# Nanobody mutations against a BACON domain-containing protein from Bacteroidota

Target sequence: MIKRIKKNKLNMTVFLFILSLFASCGPSDNFGYPSKIVFGREGGTRICSGTSSCYVVEITNYNGDGKTSQALTLDSLEVTYDWLTIKSKRPNRMQLEMTAAPNHTGKRRTLYVHGMVNNDAAEIKVVQY

Starting nanobody, numbered sequentially rather than by an antibody scheme: QVQLQESGGGLVMTGGSLRLSCAVSGRTDDLEYVAWFRQAPGKEREFVSGMILPPEITYSADSVKDRFTISRDKTKNTVYLQMNSLKPEDTAVYYCAAARNFRLKRRFSESEMDYWGQGTQVTVSS

In silico complex, binder last:
Amino acid sequence: MIKRIKKNKLNMTVFLFILSLFASCGPSDNFGYPSKIVFGREGGTRICSGTSSCYVVEITNYNGDGKTSQALTLDSLEVTYDWLTIKSKRPNRMQLEMTAAPNHTGKRRTLYVHGMVNNDAAEIKVVQY
Amino acid sequence: QVQLQESGGGLVMTGGSLRLSCAVSGRTDDLEYVAWFRQAPGKEREFVSGMILPPEITYSADSVKDRFTISRDKTKNTVYLQMNSLKPEDTAVYYCAAARNFRLKRRFSESEMDYWGQGTQVTVSS
């Protein structure tokens, strides 16, 4: 029996376990963006980074109501919806500057950010306590 | 109060090219999205290519993204679909559509379009 065959069987077994774990957790790498960002009650500004540029950004609630970014005539994008503002500008469209307003509601709140990458989109859940 | 009129359809051989035009008139200053859809005989209407306004950011369905290009001439208020390397499966009625509200997650949905043209026939022969 060839060592390559035995190694391939072991690698296939480990590969099958890894594939099962990935299927349980989802297969997408989200273009390098985190799937979730958390803000404290005071809000503030955080940089959310990925490995692909976003040229259009949308903020929505769980019902799909929301707003898509403004025109890019000034080499920048900006969108504000409800309590969240997102900015990005050249040369680094792989960074989204996210600003959350203070949360005075006393309840946890959530918005969803979609950043367009080619014909697909990164999705980022934004939670604020 | 937006009118869309397609033109440029016709018969073309496999491997050939066509450019479709969509003349946009009326109250156009608050349109946010223009897209091309197509409907082959016996099939549902499907998204082909779209353009976000006023930043002319474009995207196309995977089946056509390396062959079809959407573009705009602001001076003529006209949107184009350049179709290259045409195949028999591209045979369809092509529709121009526009929306006043662009939604990124719904950019492929015909139900989000507010205005439609009458369509132009494209026939690709062997």

Nothing here is measured: all structures and all effects on binding are computed predictions.

## CDR3 and its neighbouring loops

Round 1 mutates the binder's Tyr33 to Ala in CDR1 and Lys105 to Gly in CDR3. With both, the modelled complex seems more loosely bound, and the starting design remains the current lead. Tyr33 has no steady target contact, whereas Lys105 lies against target His114 and hydrogen-bonds through its backbone to target Glu58. The variant has no reliable pose. Glycine may loosen the loop and give up useful packing, but the two mutations cannot be separated.

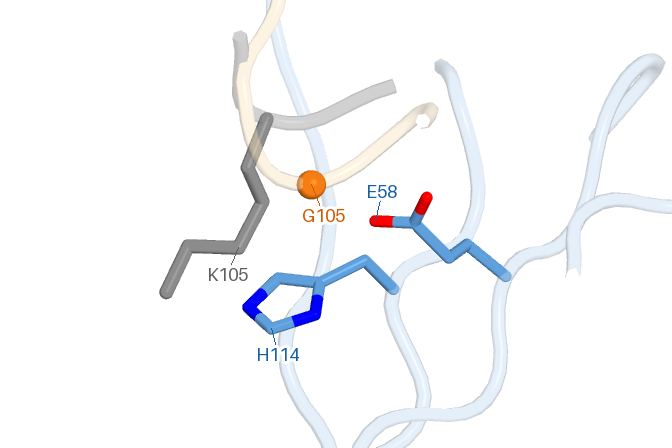
Lys105 to Gly near target Glu58 and His114, with the old side chain gray, the new one orange and target residues blue. Here and below, any dashes link polar atoms that lie close in one sampled model; the discussion ignores those that don't recur across predictions.

Round 2 mutates Lys105 to Met and Phe108 to Trp, both in CDR3. This variant is predicted to associate far more readily and becomes the current lead. Met105 keeps the backbone bond to target Glu58 and the packing against His114. Phe108 only grazes target Asn119, and Trp108 has no lasting contact. An uncharged chain may sit more comfortably against histidine, but the contacts do not explain so large a gain, and neither mutation can take the credit alone.

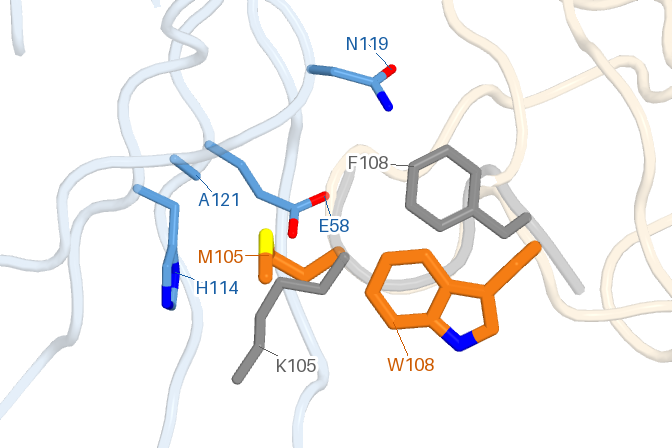
Lys105 to Met and Phe108 to Trp, with target Glu58, His114, Asn119 and Ala121.

Round 3 mutates Tyr59 to Pro in CDR2 and Leu104 to Met in CDR3. Modelling the pair suggests poorer binding, and neither is kept. Tyr59 rests against target Asn119, while Pro59 makes no steady contact. Met104 preserves leucine's backbone bonds to target Glu58 and Thr68 and its packing on Glu58, His114 and Met116, and adds packing on Val56 and Thr68. The contacts therefore point toward the proline, although methionine's greater flexibility could also carry a cost.

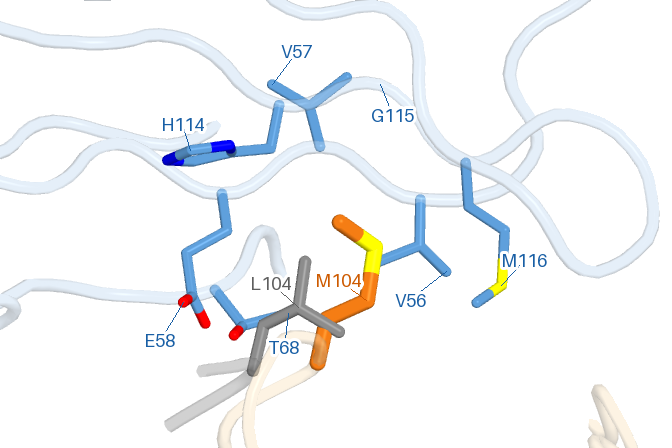
Leu104 to Met among target Val56, Glu58, Thr68, His114 and Met116.

Round 4 mutates Pro55 to Ile in CDR2 and Met105 to Glu in CDR3. It would seem that the pair leaves predicted affinity much lower, so the current lead stands. Pro55 only brushes target Ala71, while Met105 contacts target Glu58 and His114. The variant cannot be placed with confidence. A new carboxylate beside target Glu58 could be repelled, though this round alone cannot assign the loss.

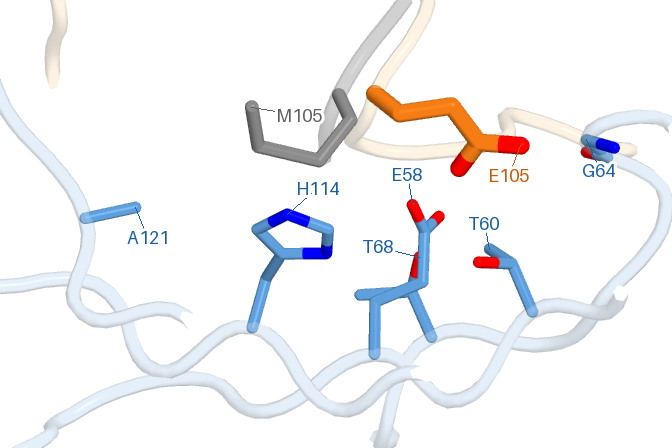
Met105 to Glu, with nearby target residues including Glu58, Thr60 and His114.

Round 5 mutates Pro54 to Gln in CDR2. The modelled complex seems about as tightly bound as before, and the current lead keeps its proline. Both residues make only glancing contact with target Ala71, so the longer, polar side chain apparently finds no new partner.

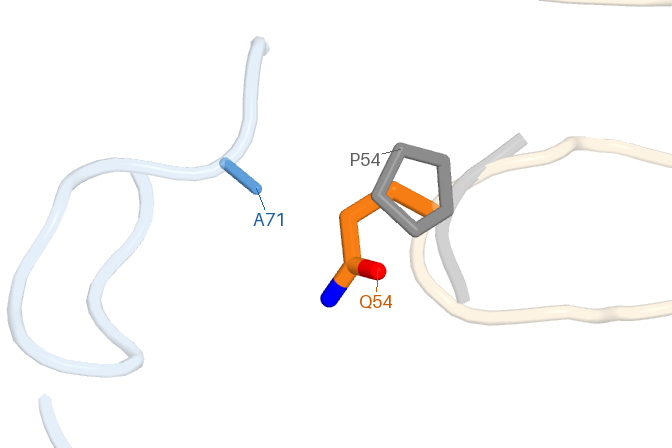
Pro54 to Gln beside target Ala71.

## The aromatic and basic residues of CDR3

Round 6 mutates Phe102 to Leu. The variant is predicted to associate far less readily than the current lead and is dropped. Phe102 covers target Val56 and Thr68 and forms a backbone hydrogen bond to Thr68, while the leucine variant has no dependable pose. Hydrophobicity alone seems insufficient here, and the broad, flat ring may be needed to span these two strand residues.

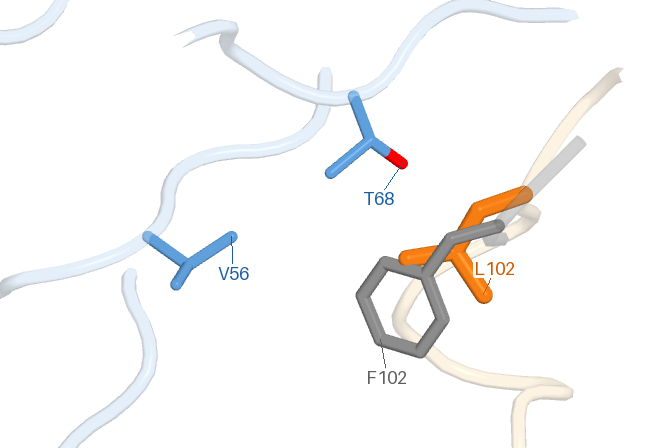
Phe102 to Leu, with target Val56 and Thr68.

Round 7 mutates Arg107 to Leu. The calculation suggests much poorer binding, and arginine stays. In the current lead Arg107 makes only slight contact with target Asn119, which hardly explains why the variant lacks a credible pose. In the starting design, however, it hydrogen-bonds to the Asn119 backbone, something a leucine side chain cannot do.

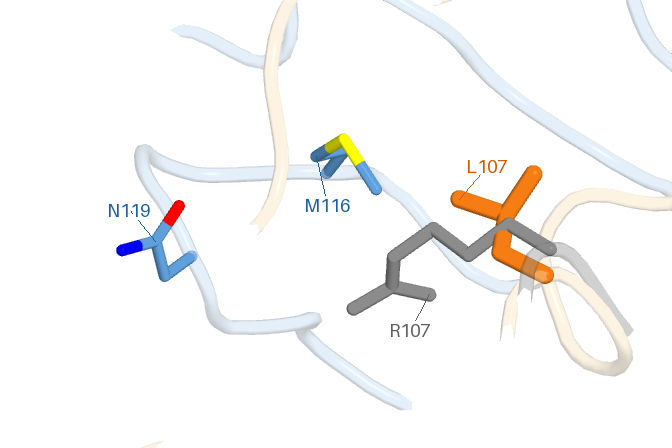
Arg107 to Leu near target Met116 and Asn119.

Round 8 mutates Arg103 to Ser. This would seem to leave predicted affinity far lower, and it is not kept. Arg103 forms a salt bridge with target Glu58, hydrogen-bonds to the Gly64 backbone and lies along Glu58 and Gly66. No convincing pose emerges with serine, which probably lacks both the reach and the positive charge that this acidic patch favors.

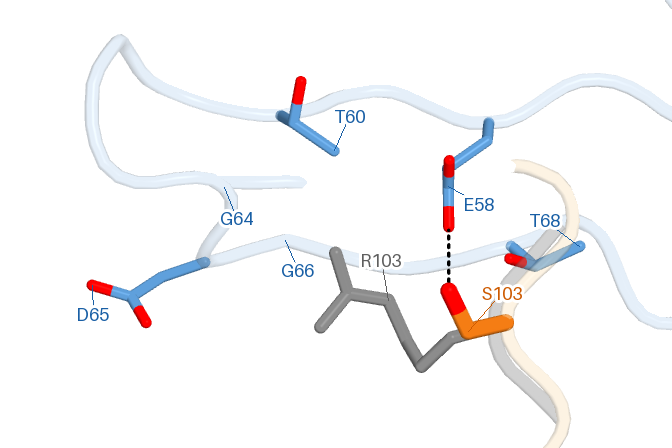
Arg103 to Ser, with target Glu58, Gly64, Asp65 and Gly66.

Round 9 mutates Arg106 to Thr. With threonine, the modelled complex seems much more loosely bound, and the current lead is unchanged. Arg106 hydrogen-bonds to the backbone of target Gly64, and the variant's placement is uncertain. Threonine can donate a hydrogen bond too, but is probably too short to make this one.

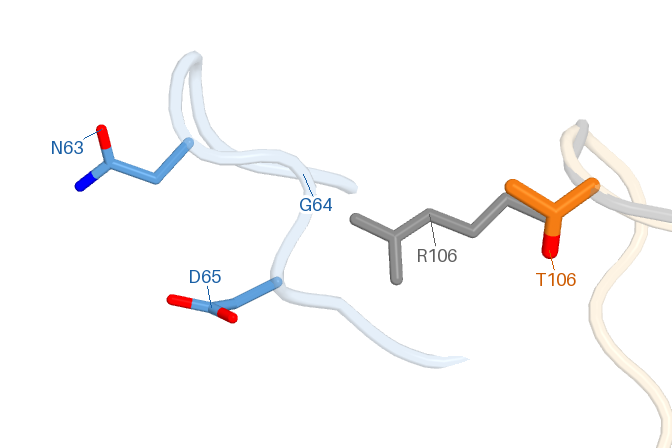
Arg106 to Thr near target Asn63, Gly64 and Asp65.

## The surface around target Met116

Round 10 mutates Tyr59 to Val in CDR2. The variant is predicted to associate more readily and becomes the current lead. Tyr59 leans on target Asn119, whereas Val59 packs against target Met116, and the binder's Leu104 gains contact with target Val56. A compact branched group may let both loops settle onto this nonpolar patch. Smaller size alone seems insufficient, since Pro59 makes no such contact in round 3.

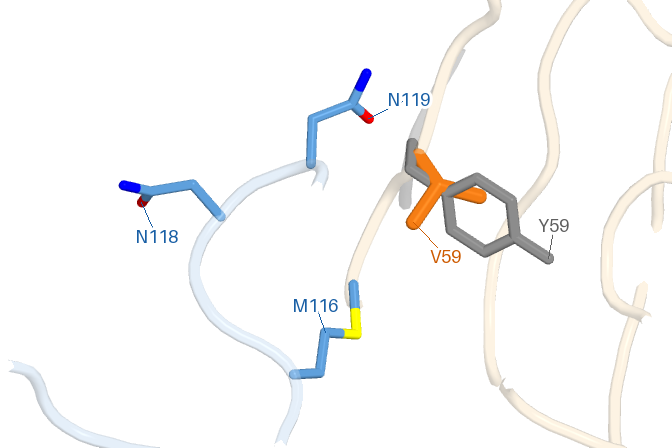
Tyr59 to Val, with target Met116, Asn118 and Asn119.

Round 11 mutates the binder's Thr58 to Leu in CDR2 and Leu104 to Phe. Modelling suggests poorer binding, and both are discarded. Thr58 skims target Met116, Asn118 and Asn119, and Leu58 skims only Met116. Phe104 keeps both backbone bonds and the packing on target Val56, Glu58 and Met116, but exchanges His114 for Ala121. Elsewhere, the binder's Met105 gains packing on target Glu58, while its Ile52 loses Met116. The ring may fit this surface less well, though either mutation could contribute.

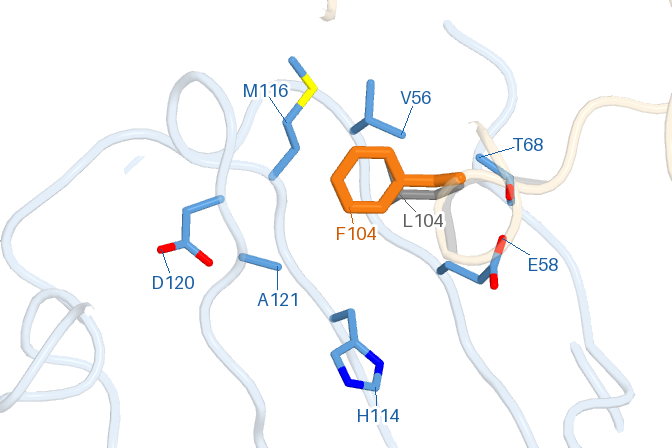
Leu104 to Phe among target Val56, Glu58, His114, Met116 and Ala121.

Round 12 mutates the binder's Thr58 to Val and Leu104 to Tyr. These appear to leave predicted affinity lower, and the current lead stands. Val58 retains only a light touch on target Met116. Tyr104 keeps its backbone bonds and adds a hydrogen bond to the backbone of target Asp120, but loses His114. The binder's Asp62 gains a hydrogen bond to target Asn119, and Met105 and Ile52 change contacts as in round 11. The added polar bonds seem not to repay the lost packing.

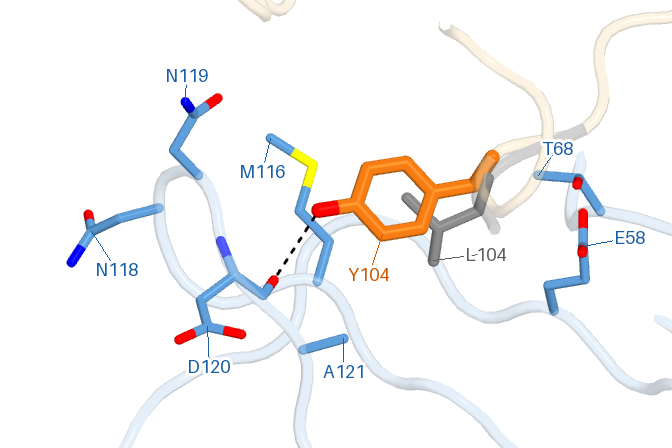
Leu104 to Tyr, with target Glu58, Thr68, Met116 and Asp120.

## The CDR3 core and the CDR2 tip

Round 13 mutates Arg106 to Thr, now alongside Val59. The modelled complex seems far more loosely bound, and arginine is retained. Arg106 only grazes target Gly64 in this lead, and Thr106 has no steady contact. The binder's Arg103 also loses its packing on target Glu58, hinting that Arg106 helps position the loop beyond any direct contact of its own.

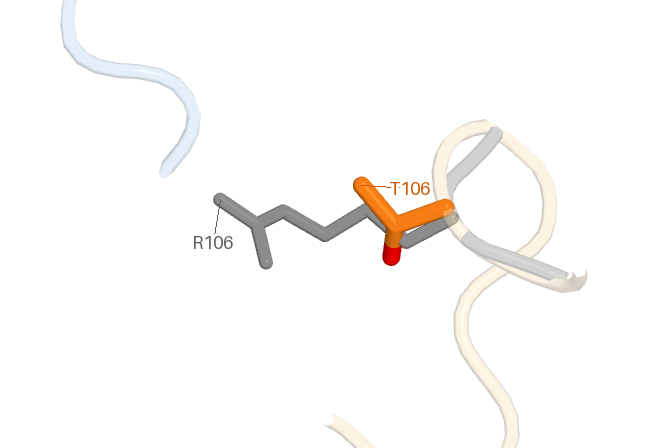
Arg106 to Thr, with no target residue close enough to be drawn.

Round 14 mutates Pro55 to Ile on its own. The variant is predicted to associate far more readily and becomes the current lead. Pro55 lies against target Ala71 and Leu74. Ile55 extends that packing to Leu72 and Thr73 and forms a backbone-to-backbone hydrogen bond with Ala71, while the binder's Pro54 also settles against Ala71. Replacing proline frees a backbone NH and supplies a larger nonpolar side chain, both of which plausibly suit this target loop. This points to Glu105 as the likely liability in round 4, although that lead still had Tyr59.

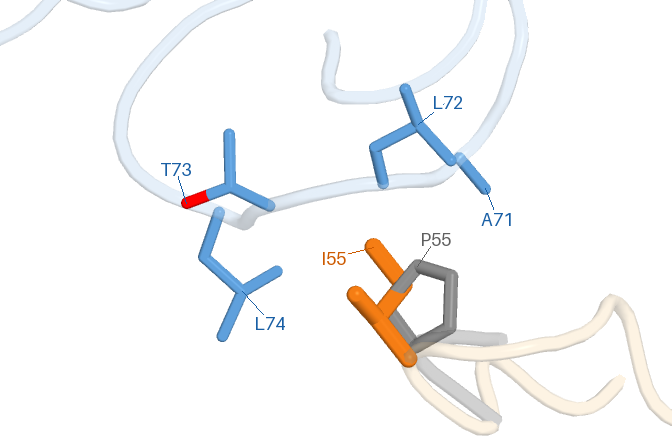
Pro55 to Ile along target Ala71, Leu72, Thr73 and Leu74.

Round 15 mutates Leu104 to Pro. The calculation suggests much poorer binding, and leucine stays. Leu104 packs against target Val56, Glu58, His114 and Met116, with backbone bonds to Glu58 and Thr68. The proline variant has no trustworthy pose, probably because its ring removes the backbone NH and covers less of the surface.

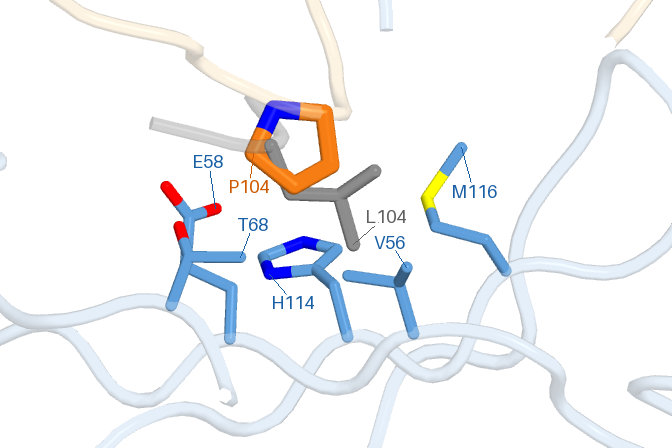
Leu104 to Pro among target Val56, Glu58, Thr68, His114 and Met116.

Round 16 mutates Leu104 to Tyr and Arg106 to Thr. Together they would seem to leave predicted affinity far lower, and neither is kept. The current lead has Leu104's full set of contacts and a hydrogen bond from Arg106 to the backbone of target Gly64, while the variant yields no reliable pose. Thr106 alone is very costly in rounds 9 and 13, so tyrosine's share is unclear.

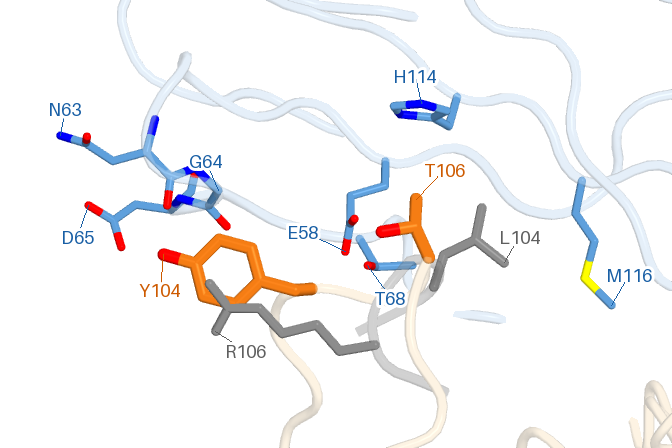
Leu104 to Tyr and Arg106 to Thr, with target Glu58, Gly64, His114 and Met116.

Round 17 mutates Leu104 to Phe on its own. The modelled complex seems more loosely bound, and the current lead stands. Phe104 keeps both backbone bonds and the packing on target Val56 and Met116, and reaches Ala121, but no longer packs on Glu58 or His114. This isolates a cost of the ring and suggests that leucine's branched shape fits better than added bulk.

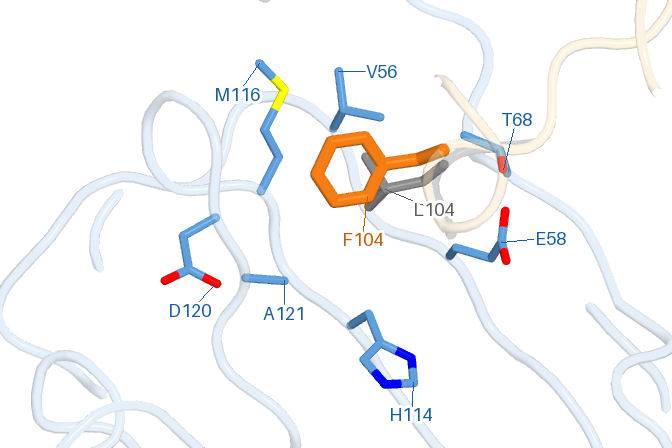
Leu104 to Phe, with target Val56, Glu58, His114, Met116 and Ala121.

## What the target favors

The best design comes from round 14 and carries Pro55 to Ile, Tyr59 to Val, Lys105 to Met and Phe108 to Trp. It is predicted to bind far better than the starting nanobody, with a confidently modelled interface.

Final sequence: QVQLQESGGGLVMTGGSLRLSCAVSGRTDDLEYVAWFRQAPGKEREFVSGMILPIEITVSADSVKDRFTISRDKTKNTVYLQMNSLKPEDTAVYYCAAARNFRLMRRWSESEMDYWGQGTQVTVSS

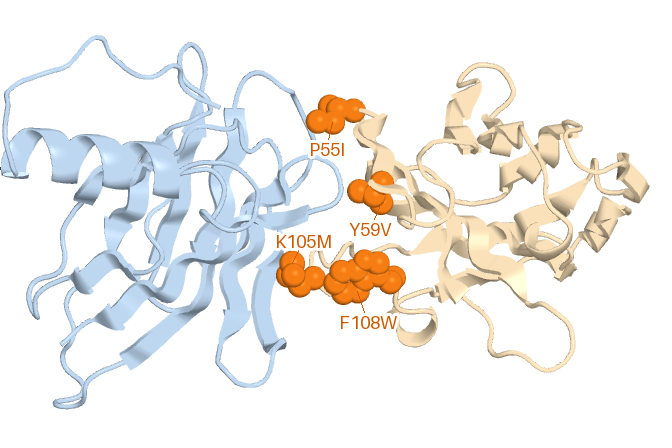
The final complex, with the target pale blue, the binder pale orange and side chains that differ from the start as orange spheres.

The predictions favor a CDR3 whose backbone hydrogen-bonds to target strand residues Glu58 and Thr68. Its side chains are best as an aromatic ring at 102, over target Val56 and Thr68, and leucine at 104, against target Val56, Glu58, His114 and Met116. Methionine at 105 sits against target His114, though its benefit is seen only together with Trp108. Arginine is favored at 103, for target Glu58 and Gly64, and at 106 and 107, which reach the backbones of target Gly64 and Asn119.

In CDR2, the predictions favor branched nonpolar residues: isoleucine at 55 along the target loop from Ala71 to Leu74, and valine at 59, which joins the binder's Ile52 and Ile57 on target Met116. Position 54 tolerates glutamine without gain. The changes to avoid are shortening the three arginines at 103, 106 and 107, replacing Phe102 with leucine, and placing proline or an aromatic ring at 104. Glycine or an acid at 105 and proline at 59 also look unfavorable, though each appears only alongside another mutation.